# Reshaping a helical minibinder against a nucleotide-binding protein

Our starting design was an 82-residue minibinder that laid its first and third helices against a nucleotide-binding protein from Bacteroidota. Every pose and outcome here was a prediction drawn from models of the two proteins together, with nothing measured.

The target: MMERWVVVDTNLIFSSLIASSSSIRDTLLDESFQFHAPNFIIAELFKHKERLLRFSKLSEPELLELFNGITERIQFTPLDFISQKSRDIAFALCMDVDAKDTPFVALAIELDAPLWTGDKKLVLGLRKKGFDRFFEI

The starting binder: DEDEDEDEEDEDEEEDEEAEEVFDELLELLEKAAFYGDRDYFREFEALLEFFESRYPNSSLATLVKLMARLWKVLKNRLGIR

Predicted complex (target, then binder):
């Protein structure tokens, strides 16, 4: 049986790790979904060392277990997997909204899956351009 | 008396700078391994991880390196690399 596919942004992963919202973490751990993210998100996760170090309020074993549980739920997809057509469509959508989000939107188009983001500026900008494939809890 | 940390700050700062350089290298290898799926990047990551853990076990980055190692293991398993 195919899970419901969702493209997730980096900030949602951070939010689930710092326990700022149990609904985000519960959703990421829900086996009825399959989460995807572009592989460049790997660098993003660790470029914000100060935010990750806030996890020091959890014991190290608890943090490692939570991190493993969440990241096991995410498929990290190389950008060259995404077709040129999907990348071109995403770039046209994102270039005057926030071009840095192009890989997430491209993956969402490629997989025909909704984008899960907390970036309200991105959501509003993309909806004005006719993209409305967003995941909401 | 807590002035001890300030008096030894240069030594800790130098070790943290060295550890950060190695951390950045680990991250680059992990990203390349995830992107290309190439066994050589995973092997290089493994070697550098062992170096970091032996050389910088008390670094402020040590927990983050453990998190990175968990992600490396997840990626390695998903790509079928031993």
């Amino acid at each position: 049986m195919m899970e419901r596919w969702v493209v997730v942004d980096t900030n949602l992963i951070f939010s689930s790790l710092i326990a700022s919202s149990s609904s985000i973490r519960d959703t990421l751990l829900d086996e009825s979904f399959q989460f995807h993210a572009p592989n460049f998100i790997i660098a993003e996760l660790f470029k914000h060392k100060e935010r990750l170090l806030r996890f020091s309020k959890l014991s190290e074993p608890e943090l490692l277990e939570l991190f493993n549980g969440i990241t096991e739920r995410i498929q990290f997809t190389p950008l060259d997997f995404i077709s040129q057509k999907s990348r071109d469509i995403a770039f046209a959508l994102c270039m005057d909204v926030d071009a840095k989000d192009t890989p997430f939107v491209a993956l969402a188009i490629e997989l025909d899956a909704p984008l899960w983001t907390g970036d309200k500026k991105l959501v509003l900008g993309l909806r004005k351009k006719g993209f409305d494939r967003f995941f909401e809890i | 008396d807590e002035d001890e940390d300030e008096d030894e700050e240069d030594e800790d700062e130098e070790e943290d700078e060295e550890a950060e350089e190695v951390f950045d290298e680990l991250l680059e290898l992990l990203e390349k391994a995830a992107f290309y799926g190439d066994r050589d990047y995973f092997r290089e990551f493994e070697a550098l991880l062992e170096f970091f853990e032996s050389r910088y076990p008390n670094s402020s980055l040590a927990t983050l390196v453990k998190l990175m190692a968990r992600l490396w293991k997840v990626l390695k398993n998903r790509l079928g690399i031993r």

The binder's third helix set Leu64, Leu67, Met68, Leu71 and Leu75 against a largely hydrophobic target surface that included Ile42, Phe46, Leu52, Phe67 and Phe76. Its first helix ran alongside, from target Lys49 to Asn39. Each candidate carried edits to the binder and was compared with its parent, the best design up to that point.

## 1. E20R and L67F

Binder Glu20 formed a salt bridge with target Lys49, while Leu67 nestled among target Phe46, Leu63, Leu64 and Phe67. The candidate was predicted to bind worse, and no reliable pose emerged. Arginine may have repelled the lysine, or the ring may have crowded the pocket.

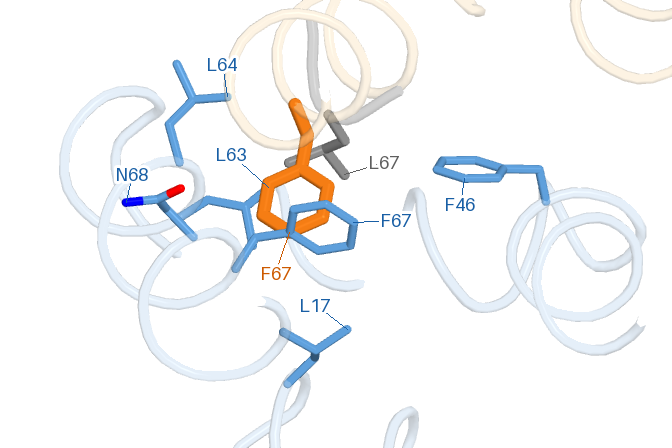
L67F overlaid on the parent's pose near target Phe46, Leu63, Leu64 and Phe67, with the old side chain gray, the new orange and target residues blue. Dashes in these pictures mark polar contacts in a single prediction; a bond that most other predictions lack is treated as absent in the text.

## 2. L30I, E31M and L67D

Binder Leu30 touched target Ile42, Glu31 touched Ala43, and Leu67 filled its hydrophobic pocket. Computed binding went down sharply, leaving the pose uncertain. Aspartate was the likeliest culprit, since burying a charge strips away its water.

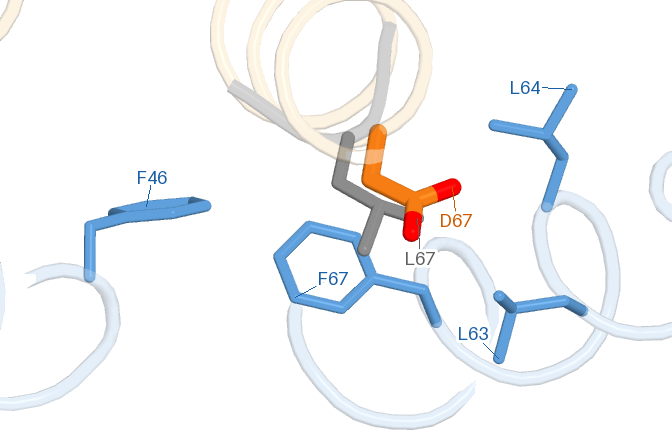
L67D overlaid on the parent's pose among target Phe46, Leu63, Leu64 and Phe67.

## 3. E31V, M68A and L71E

Binder Glu31 met target Ala43, Met68 rested on Phe46, and Leu71 lay among Ile42, Phe67, Thr71 and Phe76. This was a far poorer predicted binder, again without a dependable pose. Shortening one hydrophobic side chain and charging another probably undermined the interface's center.

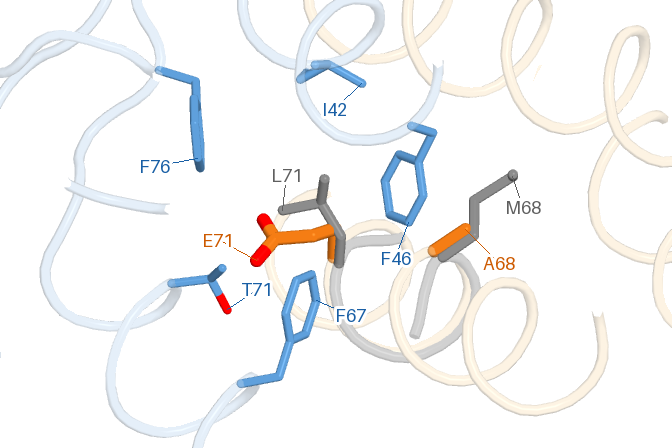
L71E and M68A overlaid on the parent's pose near target Ile42, Phe46, Phe67 and Phe76.

## 4. E44Q and R78Q

Binder Glu44, in the second helix, had no lasting target contact; Arg78 hydrogen-bonded to the backbone of target Glu72 and Ile74. Predicted affinity rose greatly, and this candidate became the parent.

Gln78 bonded to the backbone of target Ile74 and Phe76 and leaned on Gln75. An amide both donates and accepts hydrogen bonds, which plausibly suited this strand. Gln44 stayed clear of the target, though an indirect contribution could not be excluded.

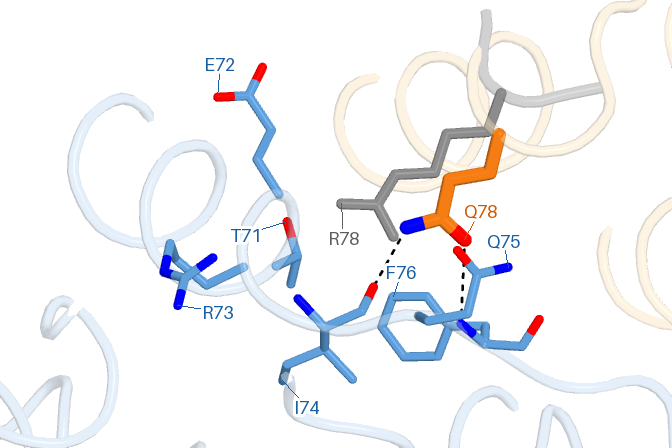
R78Q beside target Glu72, Ile74, Gln75 and Phe76.

## 5. F23Y and L79M

Binder Phe23 lay against target Lys49, and Leu79 made no regular contact. Computed binding was essentially unchanged, so the parent stayed. Tyr23 added packing and a backbone hydrogen bond at target Phe46, while Met79 remained unengaged. Lost contacts with target Leu52 and Leu53 may have offset the gain.

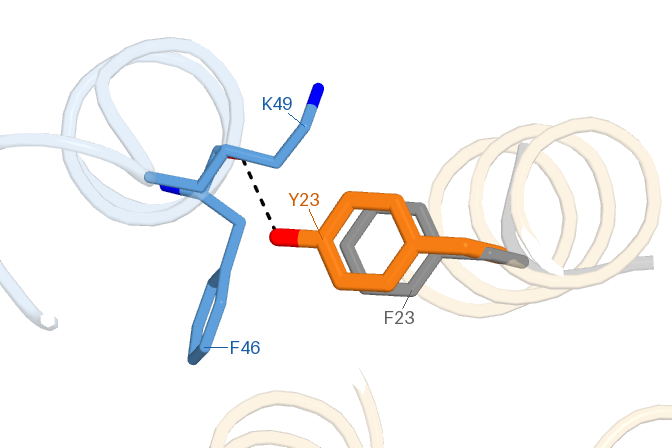
F23Y beside target Phe46 and Lys49.

## 6. E31D and A34L

Binder Glu31 touched target Ala43, while Ala34 sat against Asn39, hydrogen-bonding through the backbone. The candidate underperformed in silico. Asp31 only grazed the target, and Leu34 reached target Ile42 but lost the hydrogen bond. Extra bulk may have disturbed a close approach.

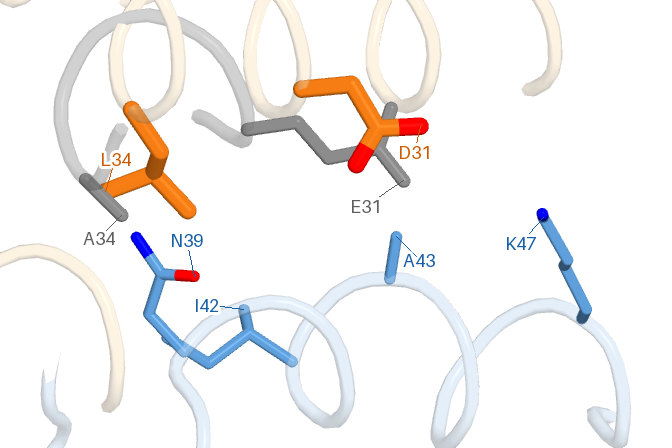
A34L and E31D near target Asn39, Ile42, Ala43 and Lys47.

## 7. D7K, A34L and S60R

Binder Ala34 was again replaced at target Asn39, along with Asp7 and the loop residue Ser60, neither in steady contact. Predicted affinity fell. Arg60 formed a salt bridge with target Glu50, and Lys7 stayed away. Leu34 once more lacked the backbone bond, strengthening the suspicion that small size mattered there.

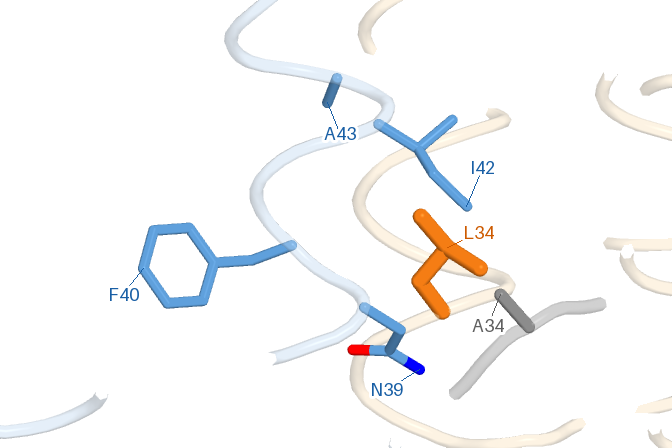
A34L near target Asn39, Phe40, Ile42 and Ala43.

## 8. F35I and M68Y

Binder Phe35 brushed target Asn39 and Pro78, and Met68 pressed on Phe46. The candidate was predicted to bind much worse. Both replacements kept those contacts, so the cause was unclear; perhaps a rigid ring fitted less well than flexible methionine.

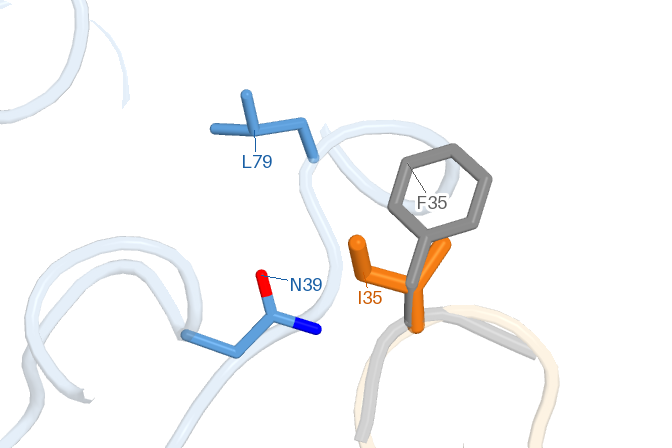
F35I near target Asn39 and Leu79.

## 9. R70M and Q78G

Binder Arg70 lay on target Leu64 and bonded to its backbone, while Gln78 held the target strand. Computed binding went down steeply. Met70 found target Phe67 and Asn68, but Gly78 merely skimmed Pro78. Both positions lost their hydrogen bonds, and glycine may also have loosened the helix.

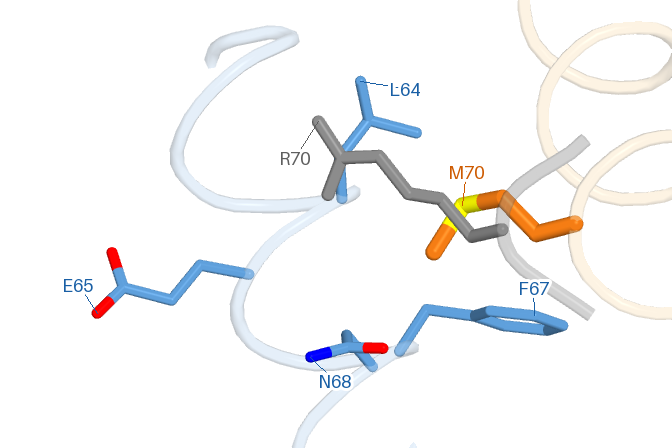
R70M near target Leu64, Phe67 and Asn68.

## 10. M68F and R70Y

Aromatic rings replaced binder Met68, on target Phe46, and Arg70, on target Leu64. The result was a much poorer predicted binder. Phe68 still met Phe46, and Tyr70 touched Leu64 and Asn68, but binder Leu67 lost target Leu52 and Leu63. The rings may have wedged the helix outward.

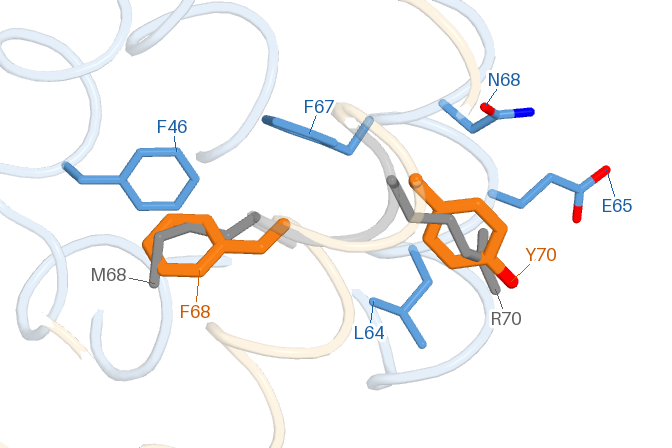
R70Y and M68F near target Phe46, Leu64 and Asn68.

## 11. A34N and L67M

Binder Ala34 adjoined target Asn39, and Leu67's pocket in this parent included target Leu52. Predicted affinity fell substantially. Met67 kept the pocket contacts except Leu52; Asn34 reached target Ile42 but gave up the backbone bond. Enlarging position 34 was again a plausible cause, though not an isolated one.

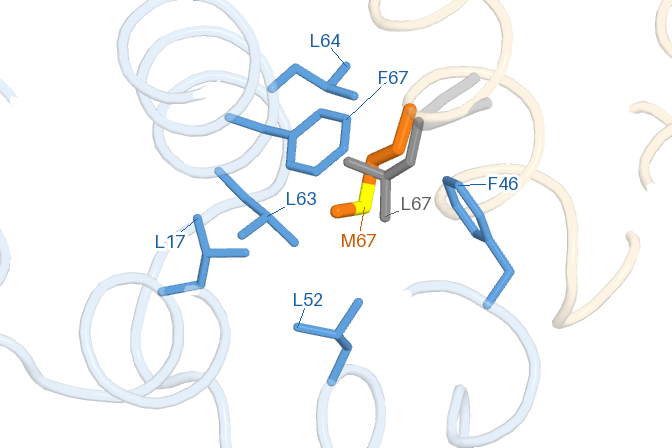
L67M among target Phe46, Leu52, Leu63, Leu64 and Phe67.

## 12. A34V, L67P and L75V

Binder Ala34 met target Asn39, Leu67 occupied the pocket, and Leu75 covered Ile42 and Phe76. The candidate underperformed in silico by a wide margin. Val34 lost the backbone bond, Pro67 retained only target Leu64 and Phe67, and Val75 scarcely reached Ile42. Proline probably also distorted the helix.

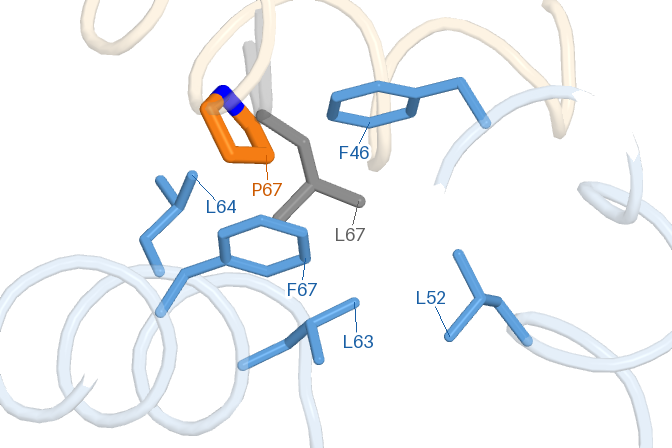
L67P near target Phe46, Leu52, Leu63, Leu64 and Phe67.

## 13. F23L, E31Q and L75K

Binder Phe23 touched target Lys49, Glu31 touched Ala43, and Leu75 spanned Ile42 and Phe76. Computed binding went down markedly. Gln31 added target Ile42, but Leu23 nearly lost Lys49. Lys75 traded hydrophobic packing for a bond to the target's Phe76 backbone, probably a poor exchange.

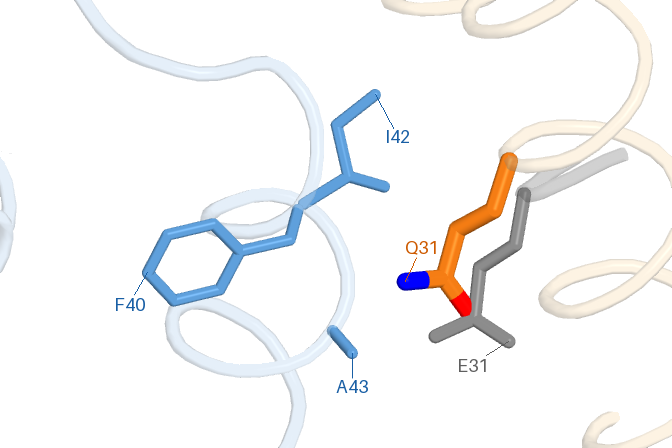
E31Q near target Phe40, Ile42 and Ala43.

## 14. L64E and L67M

Binder Leu64 rested on target Lys49, Leu52 and Leu53, next to Leu67 in its pocket. This candidate was predicted to bind far worse. Met67 kept most of its neighbors, while Glu64 bonded to target Arg51 and the Leu52 backbone. That salt bridge apparently could not replace the nonpolar packing.

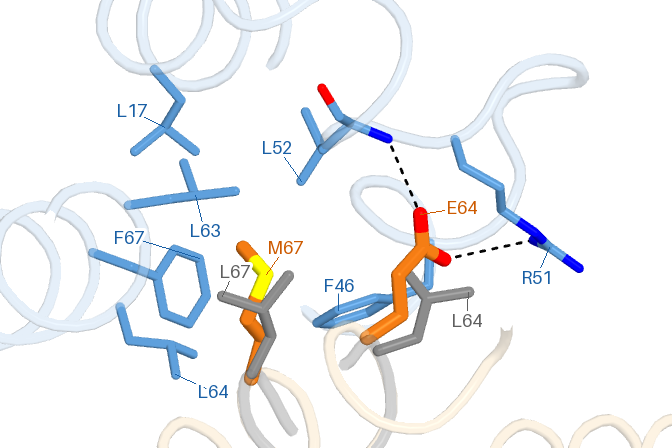
L67M and L64E near target Phe46, Arg51, Leu52 and Phe67.

## 15. L64K and L75Q

Binder Leu64 covered target Lys49, Leu52 and Leu53, and Leu75 covered Ile42 and Phe76. Predicted affinity fell heavily. Lys64 lost Leu52 and put a positive charge beside Lys49, while Gln75 lost Phe76. Both sites seemed to prefer hydrocarbon side chains.

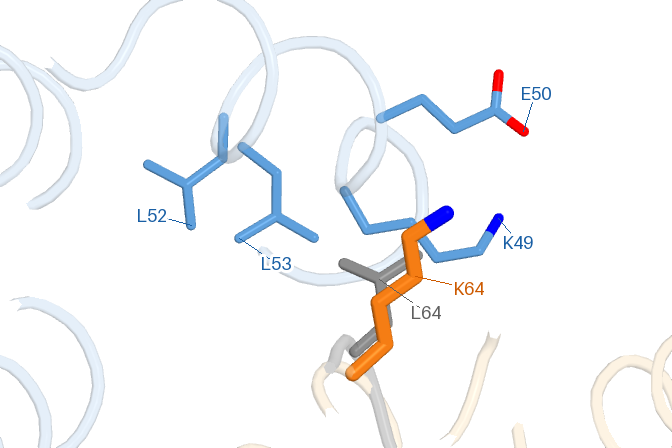
L64K near target Lys49, Leu52 and Leu53.

## 16. L64V, L67M and R70L

Binder Leu64 lay on target Lys49, Leu52 and Leu53, Leu67 sat in the pocket, and Arg70 held target Leu64. The candidate outperformed its parent in silico and replaced it.

Val64 exchanged target Leu52 for Phe46, Met67 touched Phe46, Leu52, Leu63 and Phe67, and Leu70 spread across Leu64, Phe67 and Asn68. Binder Leu71 also gained Phe46. The three nonpolar side chains probably fitted well as a set; Met67 had earlier accompanied large predicted losses, so context likely mattered.

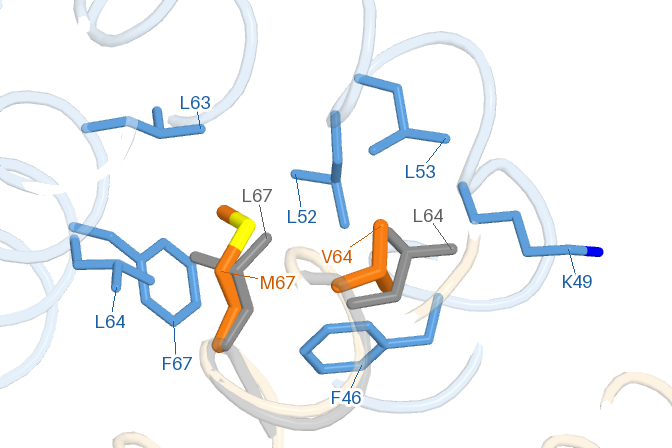
L67M and L64V among target Phe46, Lys49, Leu52, Leu53, Leu63 and Phe67.

## 17. F35L, V74M and Q78E

In the new parent, binder Phe35 touched target Leu79, Val74 touched Glu72, and Gln78 bonded to Ile74, Gln75 and Phe76. Computed binding went down sharply. Leu35 made only glancing contact, Met74 turned to target Thr71 and Phe76, and Glu78 lost the hydrogen bonds. A carboxylate cannot donate to backbone carbonyls, which may explain part of the decline.

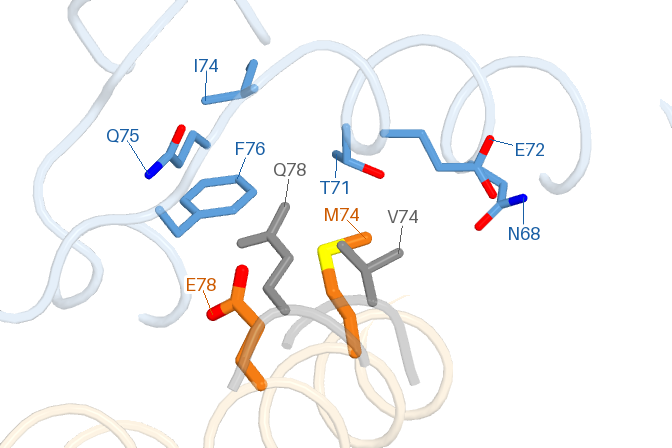
V74M and Q78E near target Thr71, Glu72, Ile74, Gln75 and Phe76.

## What the target wants

Candidate 16 was the best overall, carrying E44Q, L64V, L67M, R70L and R78Q. It was a far better predicted binder than the start, with a confidently modeled interface.

Its sequence: DEDEDEDEEDEDEEEDEEAEEVFDELLELLEKAAFYGDRDYFRQFEALLEFFESRYPNSSLATVVKMMALLWKVLKNQLGIR

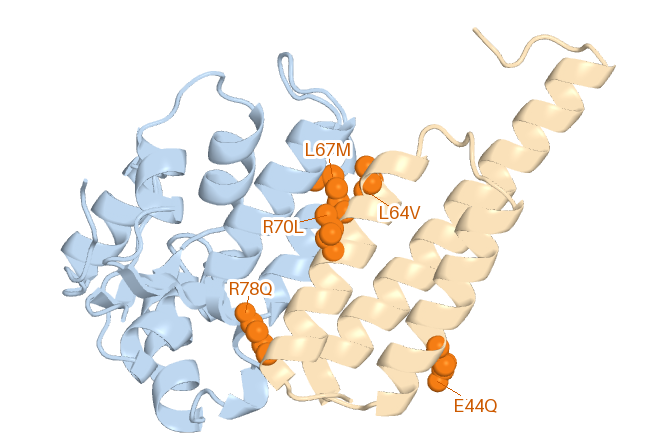
The final complex, with the target pale blue, the binder pale orange and side chains differing from the start as orange spheres.

The predictions favored an aliphatic face on the binder's third helix: Val64, Met67, Met68, Leu70, Leu71 and Leu75, covering the target surface around Ile42, Phe46, Phe67 and Phe76. They favored polar groups at either end, with binder Thr63 and Lys66 meeting target Glu60, and Gln78 hydrogen-bonding to the target strand. On the first helix, they favored keeping an aromatic residue at 23 beside target Lys49 and a small alanine at 34 against Asn39.

Edits always came in groups, so individual preferences remained inferences. Still, the predictions argued against charged or polar residues at binder positions 64, 67, 71 and 75, rings at 67, 68 and 70, proline within the helix, extra bulk at 34, and glycine or glutamate at 78.